Designing a nanobody against a bacterial transcriptional regulator

Our target was a bacterial transcriptional regulator, possibly just one domain of it.

Target sequence: MQLLDQNAVATFLTAIGDPIRLQILFVLRGARLNVGEVAAQFKLSRPAISHHLKVLKDAGIVKSEKVGQEVFYWVDKPYIVGELRTLADIPESYIKSDDR

Starting nanobody, numbered sequentially along its chain: QVQLVESGGGLVQAGGSLRLSCAASGLSVSDNPMGWFRQAPGKEREFVAAINWQGLELYADSVKGRFTISRDNSKNTQYLQMNSLKPEDTAVYYCAASREGLSSRADEYDYWGQGTQVTVSS

The predicted pose of the binder on its target:
Amino acid sequence: MQLLDQNAVATFLTAIGDPIRLQILFVLRGARLNVGEVAAQFKLSRPAISHHLKVLKDAGIVKSEKVGQEVFYWVDKPYIVGELRTLADIPESYIKSDDR
Amino acid sequence: QVQLVESGGGLVQAGGSLRLSCAASGLSVSDNPMGWFRQAPGKEREFVAAINWQGLELYADSVKGRFTISRDNSKNTQYLQMNSLKPEDTAVYYCAASREGLSSRADEYDYWGQGTQVTVSS
Repeated sequence: MQLLDQNAVATFLTAIGDPIRLQILFVLRGARLNVGEVAAQFKLSRPAISHHLKVLKDAGIVKSEKVGQEVFYWVDKPYIVGELRTLADIPESYIKSDDR
Repeated sequence: QVQLVESGGGLVQAGGSLRLSCAASGLSVSDNPMGWFRQAPGKEREFVAAINWQGLELYADSVKGRFTISRDNSKNTQYLQMNSLKPEDTAVYYCAASREGLSSRADEYDYWGQGTQVTVSS
């Protein structure tokens, strides 16, 4: 039986609960990009994009690597699938089936 | 097994246009990230443009607004439309393909063509 870490789940849900961050994840599905390259896909400043990437990274959703003077980001797909699967497996005892 | 064949290079005056083509065999341009890199004499190979299976396009700052990458899945071919050419665009242009993800880094590409020369006279 796996323990539910409510703080980790809340952090994860908060990070993906933003329309811009969801669009950033969509862009990063098939790419490994630096901040400038991500920013070029949006009508947002580089500092705003960098903030969104930090939120995703702190939540474990994206990883980064410094190459020279640039930092490249990509999606940690196994982590995301794992968190979504954990949420989907919440026992039905938390959900009443009685309709009254 | 995988082959990438570039064509469309040549000599053009500044302000002119060229369209490069890269015909692929042994892999699908619809399923794999495709890119263009260039190398001028005495310089490092540099990123120009790339496109992935989602249709995400990436451009180097030096070519943004002038170059357009595209693909024709029915011909298994990618293209680079180069407009408003400048003498500093003179280089050998290489087609590249990746099994992983779209990137501006040359070391993320697994397959390369032999290159086509583009010369822009002033």

The site centered on a target loop running from Arg29 to Asn34. Around it lay helical residues, including Phe26, Val27, Glu37 and Gln41, and strand residues Val67, Phe72 and Trp74. The nanobody approached through CDR2 and CDR3.

All structures and outcomes here were model predictions, and experiments might show otherwise. Each variant was built on the best design so far, the template, and compared with it. Substitutions were always in the nanobody.

1. Tyrosine in place of Trp53 and methionine in place of Arg105 produced a predicted loss in binding, with no reliable pose. In CDR2, Trp53 had grazed target Arg29 and Gly30. In CDR3, Arg105 had formed a salt bridge with target Glu65 and rested against Val67 and Phe72, though close to the like-charged Arg32. We could not tell which substitution mattered.

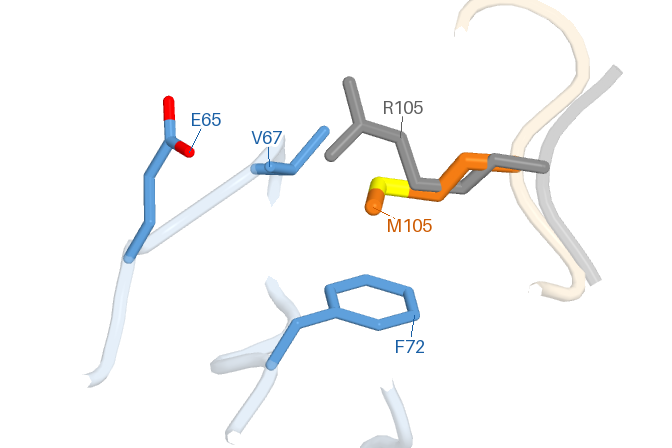
Methionine (new, orange) in place of Arg105 (old, gray), with target Glu65, Val67 and Phe72 in blue. Here and below, any dashes link polar atoms that lie close in one sampled model; the text follows the consensus of the predictions, so the two can differ.

2. With valine in place of both Leu58 and Ser104, predicted binding was far weaker, and the pose was uncertain. Leu58 in CDR2 had lain against target Leu33 and Glu37, while Ser104 in CDR3 had hydrogen-bonded to Glu37. Valine has no hydroxyl to make that bond, a plausible source of the loss.

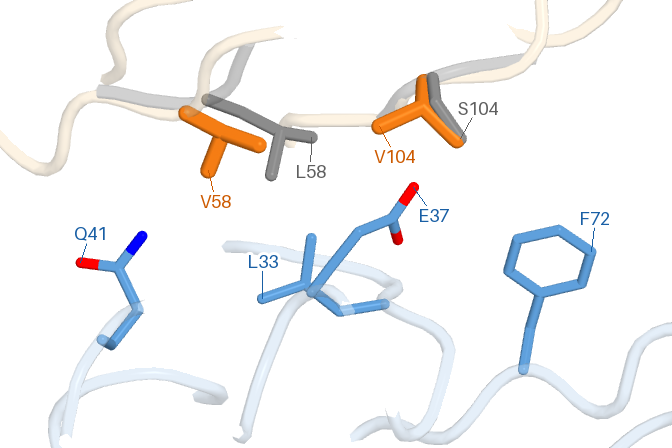
Valine in place of Ser104 and Leu58, with target Leu33, Glu37, Gln41 and Phe72.

3. Given tyrosine in place of Gly101 and methionine in place of Leu102, the variant was predicted to outperform the template. Glycine had only brushed target Gly30 and Ala31, whereas tyrosine covered both and reached Arg32 and Trp74. Met102 kept the backbone-to-backbone hydrogen bonds with Gly30 and Arg32, and nanobody Ser103 gained a bond to the Arg32 backbone. Filling the space beside the loop probably helped, although neither substitution was tested alone. Both were carried forward.

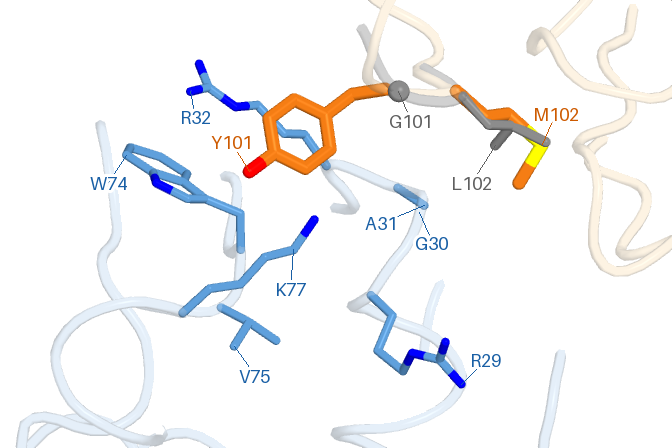
Methionine in place of Leu102 and tyrosine in place of Gly101, with target Arg29 to Arg32 and Trp74.

4. Once histidine was in place of Pro33 and tryptophan in place of Leu56, computed affinity was much lower. Position 33, in CDR1, still only skimmed target Gly30, and position 56 still met Val27. But nanobody Trp53 lost target Arg29, Gln54 lost its hydrogen bond to Phe26, and Leu58 lost Leu33. The added bulk may have unseated CDR2.

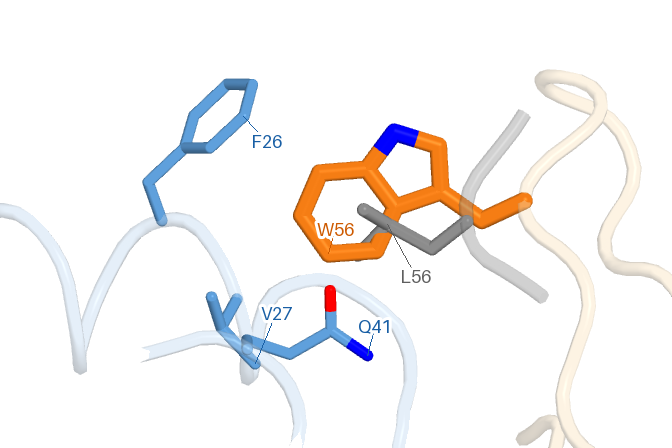
Tryptophan in place of Leu56, with target Phe26, Val27 and Gln41.

5. Isoleucine in place of Leu56, with leucine in place of Arg105, gave a likely better binder in the model. Ile56 kept the contact with target Val27. Leu105 stayed against Val67 and Phe72, giving up the Glu65 salt bridge but removing the positive charge near Arg32. That greasy patch may suit an uncharged side chain, though the failure of variant 1 showed that removing the charge was no guarantee. Both substitutions entered the template.

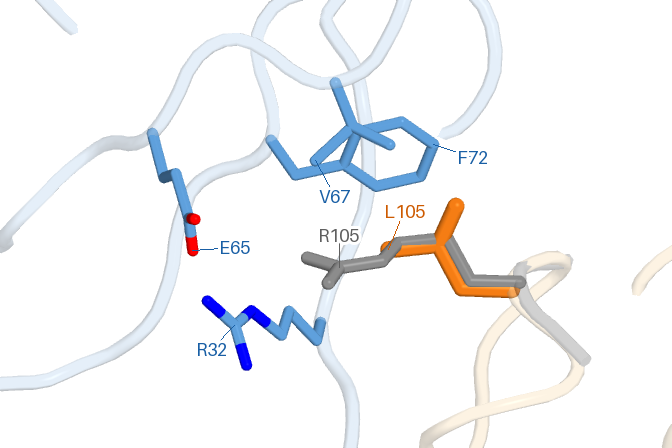
Leucine in place of Arg105, with target Arg32, Glu65, Val67 and Phe72.

6. Alanine in place of Ser103 and asparagine in place of Ser104 made predicted binding much weaker. Ala103 lost the hydrogen bond to the target's Arg32 backbone and most of its contact with that residue. Asn104 still bonded to Glu37 and also met Phe72. The missing hydroxyl at 103 was the visible cost, but asparagine's larger size could have contributed.

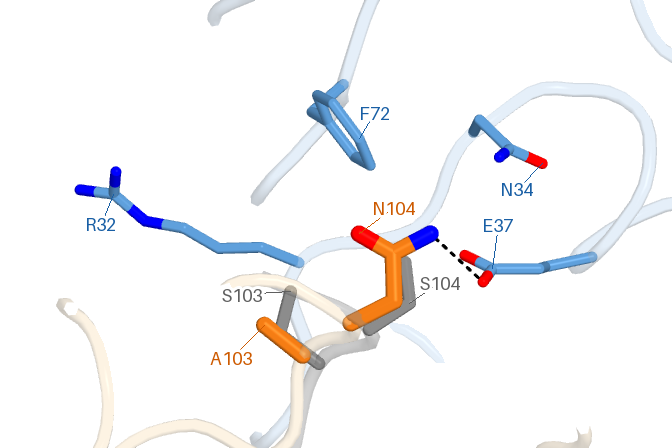
Asparagine in place of Ser104 and alanine in place of Ser103, with target Arg32, Asn34, Glu37 and Phe72.

7. Introduced together, isoleucine in place of Gln54 and tryptophan in place of Ile56 lowered predicted binding. Ile54 could not hydrogen-bond to the target's Phe26 backbone and leaned on Arg29 instead. Trp56 kept Val27 and reached Gln41, but nanobody Glu57 lost its backbone bond to Gln41. A new bond from Asn52 to the target's Arg29 backbone apparently did not compensate.

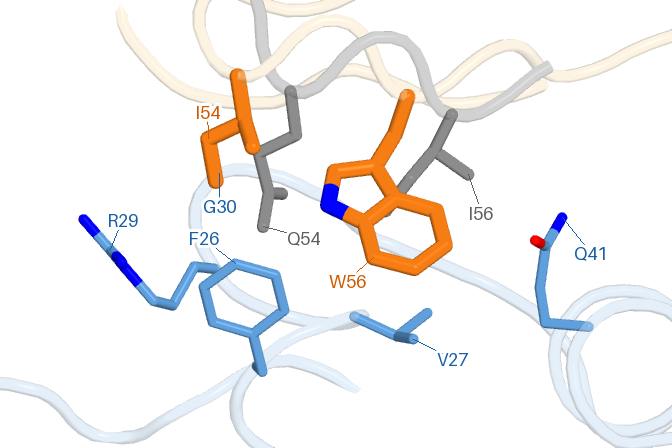
Tryptophan in place of Ile56 and isoleucine in place of Gln54, with target Phe26, Val27, Arg29 and Gln41.

8. With serine in place of Asn52 and aspartate in place of Ser104, modelled binding was far weaker. The shorter Ser52, in CDR2, lost the hydrogen bond to the target's Gly30 backbone. Asp104 touched Phe72 but set a negative charge beside Glu37, where serine had made a hydrogen bond. Either change could have been costly.

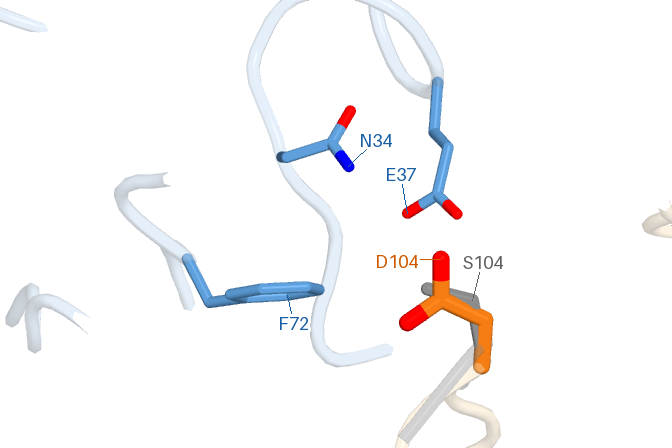
Aspartate in place of Ser104, with target Asn34, Glu37 and Phe72.

9. Against valine in place of Pro33 and alanine in place of Tyr101, the template remained the better predicted binder. Val33 made no lasting target contact. Ala101 retained only target Ala31 from tyrosine's broad footprint, and nanobody Ser103 no longer nestled against Arg32. This suggested that position 101 needed some bulk.

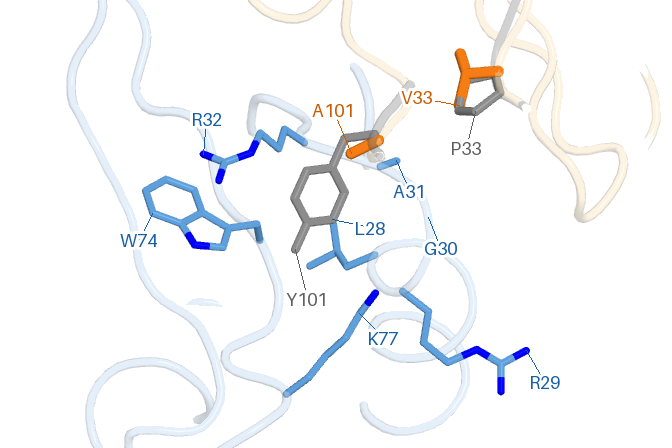
Alanine in place of Tyr101 and valine in place of Pro33, with target Leu28 to Arg32 and Trp74.

10. Once valine was in place of Pro33 and aspartate in place of Leu105, expected affinity fell sharply. Val33 again lost proline's light touch on target Gly30. Asp105 kept Phe72 but lost Val67. A short, charged side chain probably suited this hydrophobic patch poorly, though valine's share was unknown.

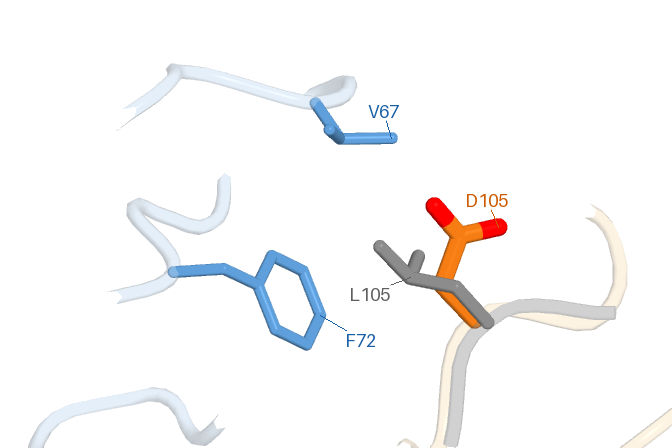
Aspartate in place of Leu105, with target Val67 and Phe72.

11. Aspartate in place of Ile56, with methionine in place of Glu100, gave a likely much poorer binder in the model, without a dependable pose. Ile56 had rested on target Val27, whereas Glu100 in CDR3 had scarcely reached Gly30. Putting a charge against Val27 was a possible explanation.

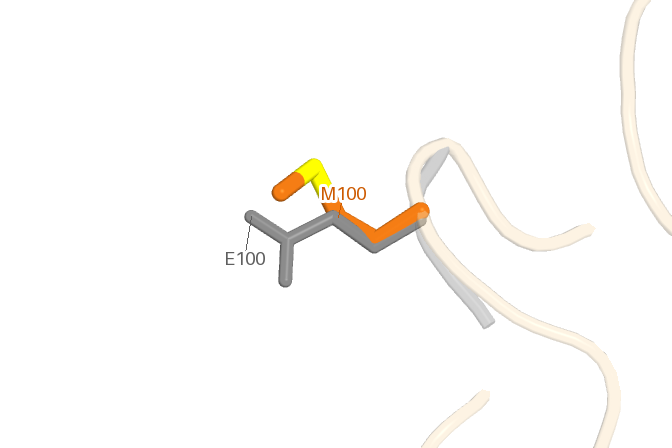
Methionine in place of Glu100, laid onto the template's pose, with no target residue near enough to draw.

12. Glutamate in place of both Asn52 and Ser103 made predicted binding far weaker and left the pose unresolved. The original residues had hydrogen-bonded to the target backbone at Gly30 and Arg32, respectively. Glutamate is longer and normally cannot donate such bonds, so it may have fitted neither position.

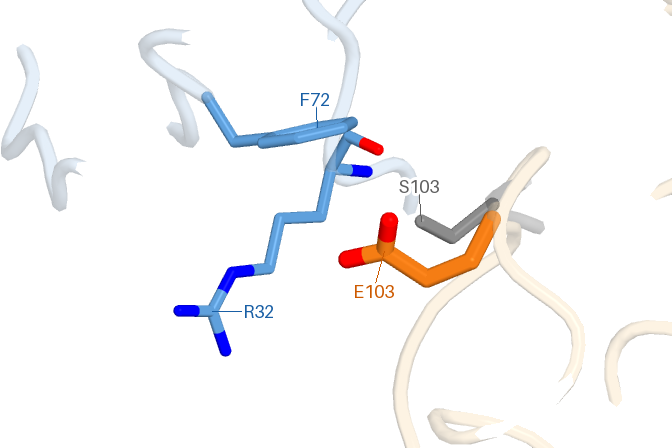
Glutamate in place of Ser103, with target Arg32 and Phe72.

13. Glycine in place of both Leu58 and Tyr101 produced a large predicted loss, with no trustworthy pose. It removed the side chains that had covered target Leu33 and Glu37 on one side, and Gly30 to Arg32 and Trp74 on the other. Lost packing and looser loops could both have contributed.

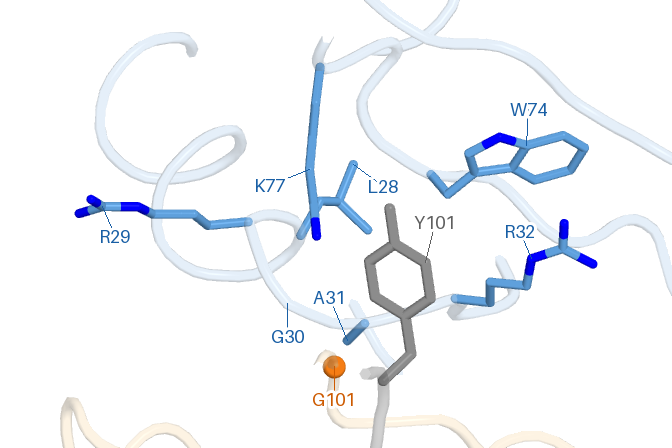
Glycine in place of Tyr101, with target Leu28 to Arg32 and Trp74.

14. With leucine in place of Tyr101 and methionine in place of Leu105, predicted binding was about the same. Leu101 reached the same target residues as tyrosine, suggesting that an aromatic ring was optional. Met105 kept Val67 and Phe72 and added Arg32, which also gained a salt bridge from nanobody Asp107. Methionine's tolerance here cast some suspicion on Tyr53 in variant 1. The template stayed unchanged.

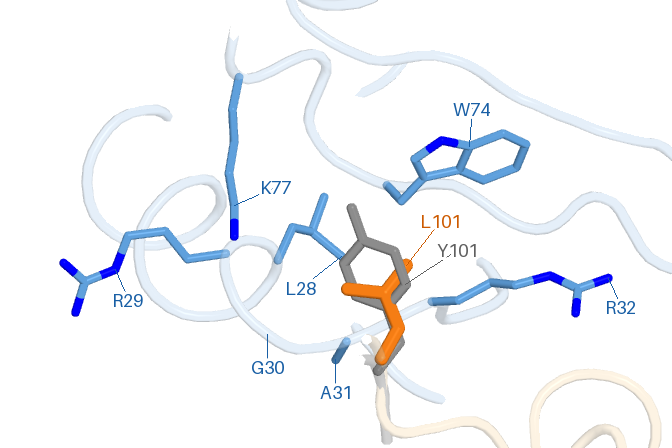
Leucine in place of Tyr101, with target Leu28 to Arg32 and Trp74.

15. Given valine in place of Pro33 and tryptophan in place of Tyr101, the variant was predicted to trail the template. Trp101 preserved tyrosine's contacts, while Val33 stayed off the target. In CDR2, Asn52 and Gln54 lost their bonds to target Gly30 and Phe26, and Ile56 left Val27. Either the larger ring or the missing proline might have shifted the fit.

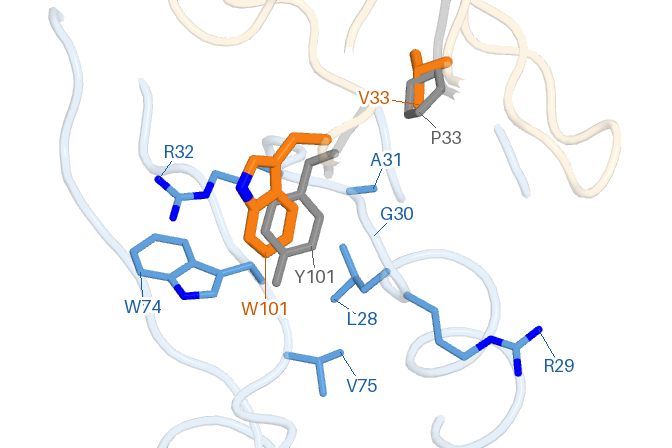
Tryptophan in place of Tyr101 and valine in place of Pro33, with target Leu28 to Arg32 and Trp74.

16. Once asparagine was in place of Gln54 and valine in place of Leu58, computed affinity was higher. Both shorter side chains kept their partners: Asn54 bonded to the target's Phe26 backbone, and Val58 lay against Leu33 and Glu37. Nanobody Asn52 gained a bond to the Arg29 backbone, and Ile56 reached Phe26, as though CDR2 had settled closer. This also pointed to Val104 as the trouble in variant 2. Both substitutions were kept.

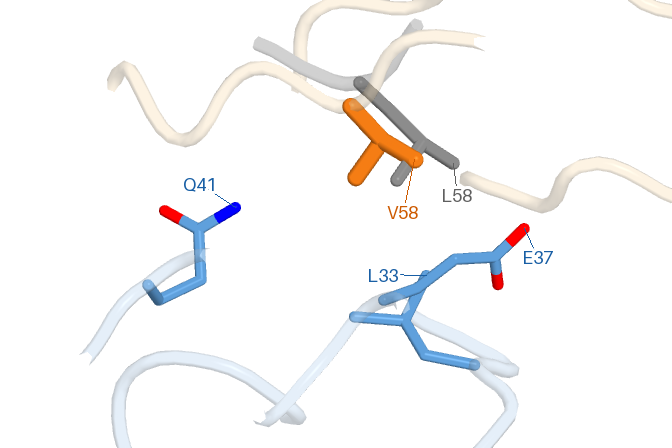
Valine in place of Leu58, with target Leu33, Glu37 and Gln41.

17. Glutamate in place of Pro33, with leucine in place of Ser104, gave a likely far poorer binder in the model, and no convincing pose. Proline had only grazed target Gly30, so contacts said little about its role. Leucine, like valine earlier, could not supply serine's hydrogen bond to target Glu37.

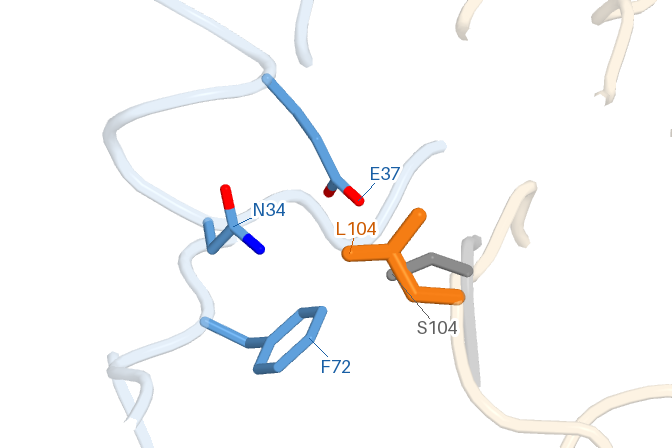
Leucine in place of Ser104, laid onto the template's pose, with target Asn34, Glu37 and Phe72.

18. Isoleucine in place of Met102 and tryptophan in place of Glu108 made predicted binding much weaker. Ile102 kept the backbone bonds to target Gly30 and Arg32 and the contact with Ala31. Trp108, in CDR3, lay against Arg32 but forfeited glutamate's salt bridge to it, and nanobody Tyr101 lost target Trp74. The missing charge pair probably mattered, though isoleucine's branching might also have strained the loop.

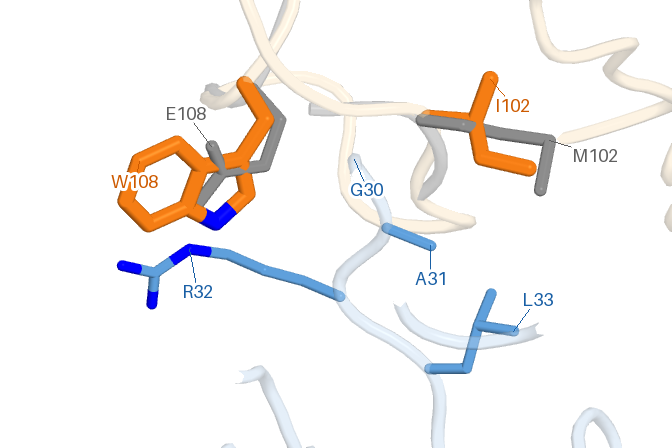
Isoleucine in place of Met102 and tryptophan in place of Glu108, with target Gly30 to Leu33.

The best design was variant 16, carrying Asn54, Ile56, Val58, Tyr101, Met102 and Leu105. It was predicted to bind far better than the starting nanobody, with a confidently modelled interface.

Final sequence: QVQLVESGGGLVQAGGSLRLSCAASGLSVSDNPMGWFRQAPGKEREFVAAINWNGIEVYADSVKGRFTISRDNSKNTQYLQMNSLKPEDTAVYYCAASREYMSSLADEYDYWGQGTQVTVSS

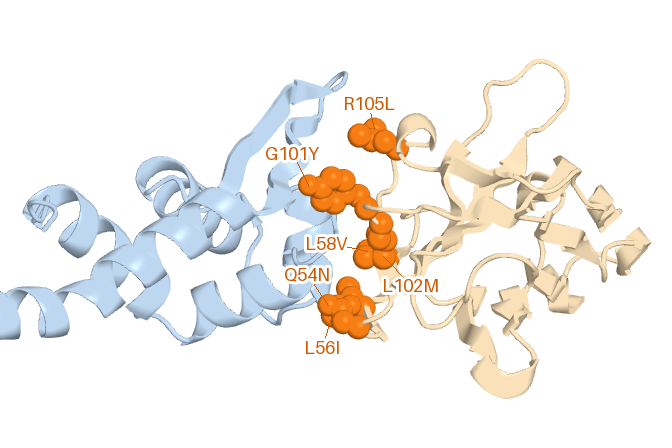
The final complex, with the target pale blue, the nanobody pale orange and the side chains that differ from the start as orange spheres.

So what did this target want? Substitutions came in pairs, so individual preferences remained inferences. The predictions favored hydrogen bonds to the target backbone from Phe26 to Arg32, supplied by nanobody Asn52, Asn54, Ser103 and the main chain of residue 102. They also favored a small hydroxyl at 104 for target Glu37, and glutamate at 108 for Arg32.

Around these polar contacts, they favored well-fitted hydrophobic side chains: isoleucine at 56 against target Phe26 and Val27, valine at 58 against Leu33, tyrosine or leucine at 101 reaching Trp74, and leucine or methionine at 105 against Val67 and Phe72.

They argued against tryptophan at 56, aspartate at 56 or 105, and very small residues at 101. Every variant that replaced nanobody Pro33, Asn52, Ser103 or Ser104 was predicted to bind worse, so the predictions favored leaving those positions alone.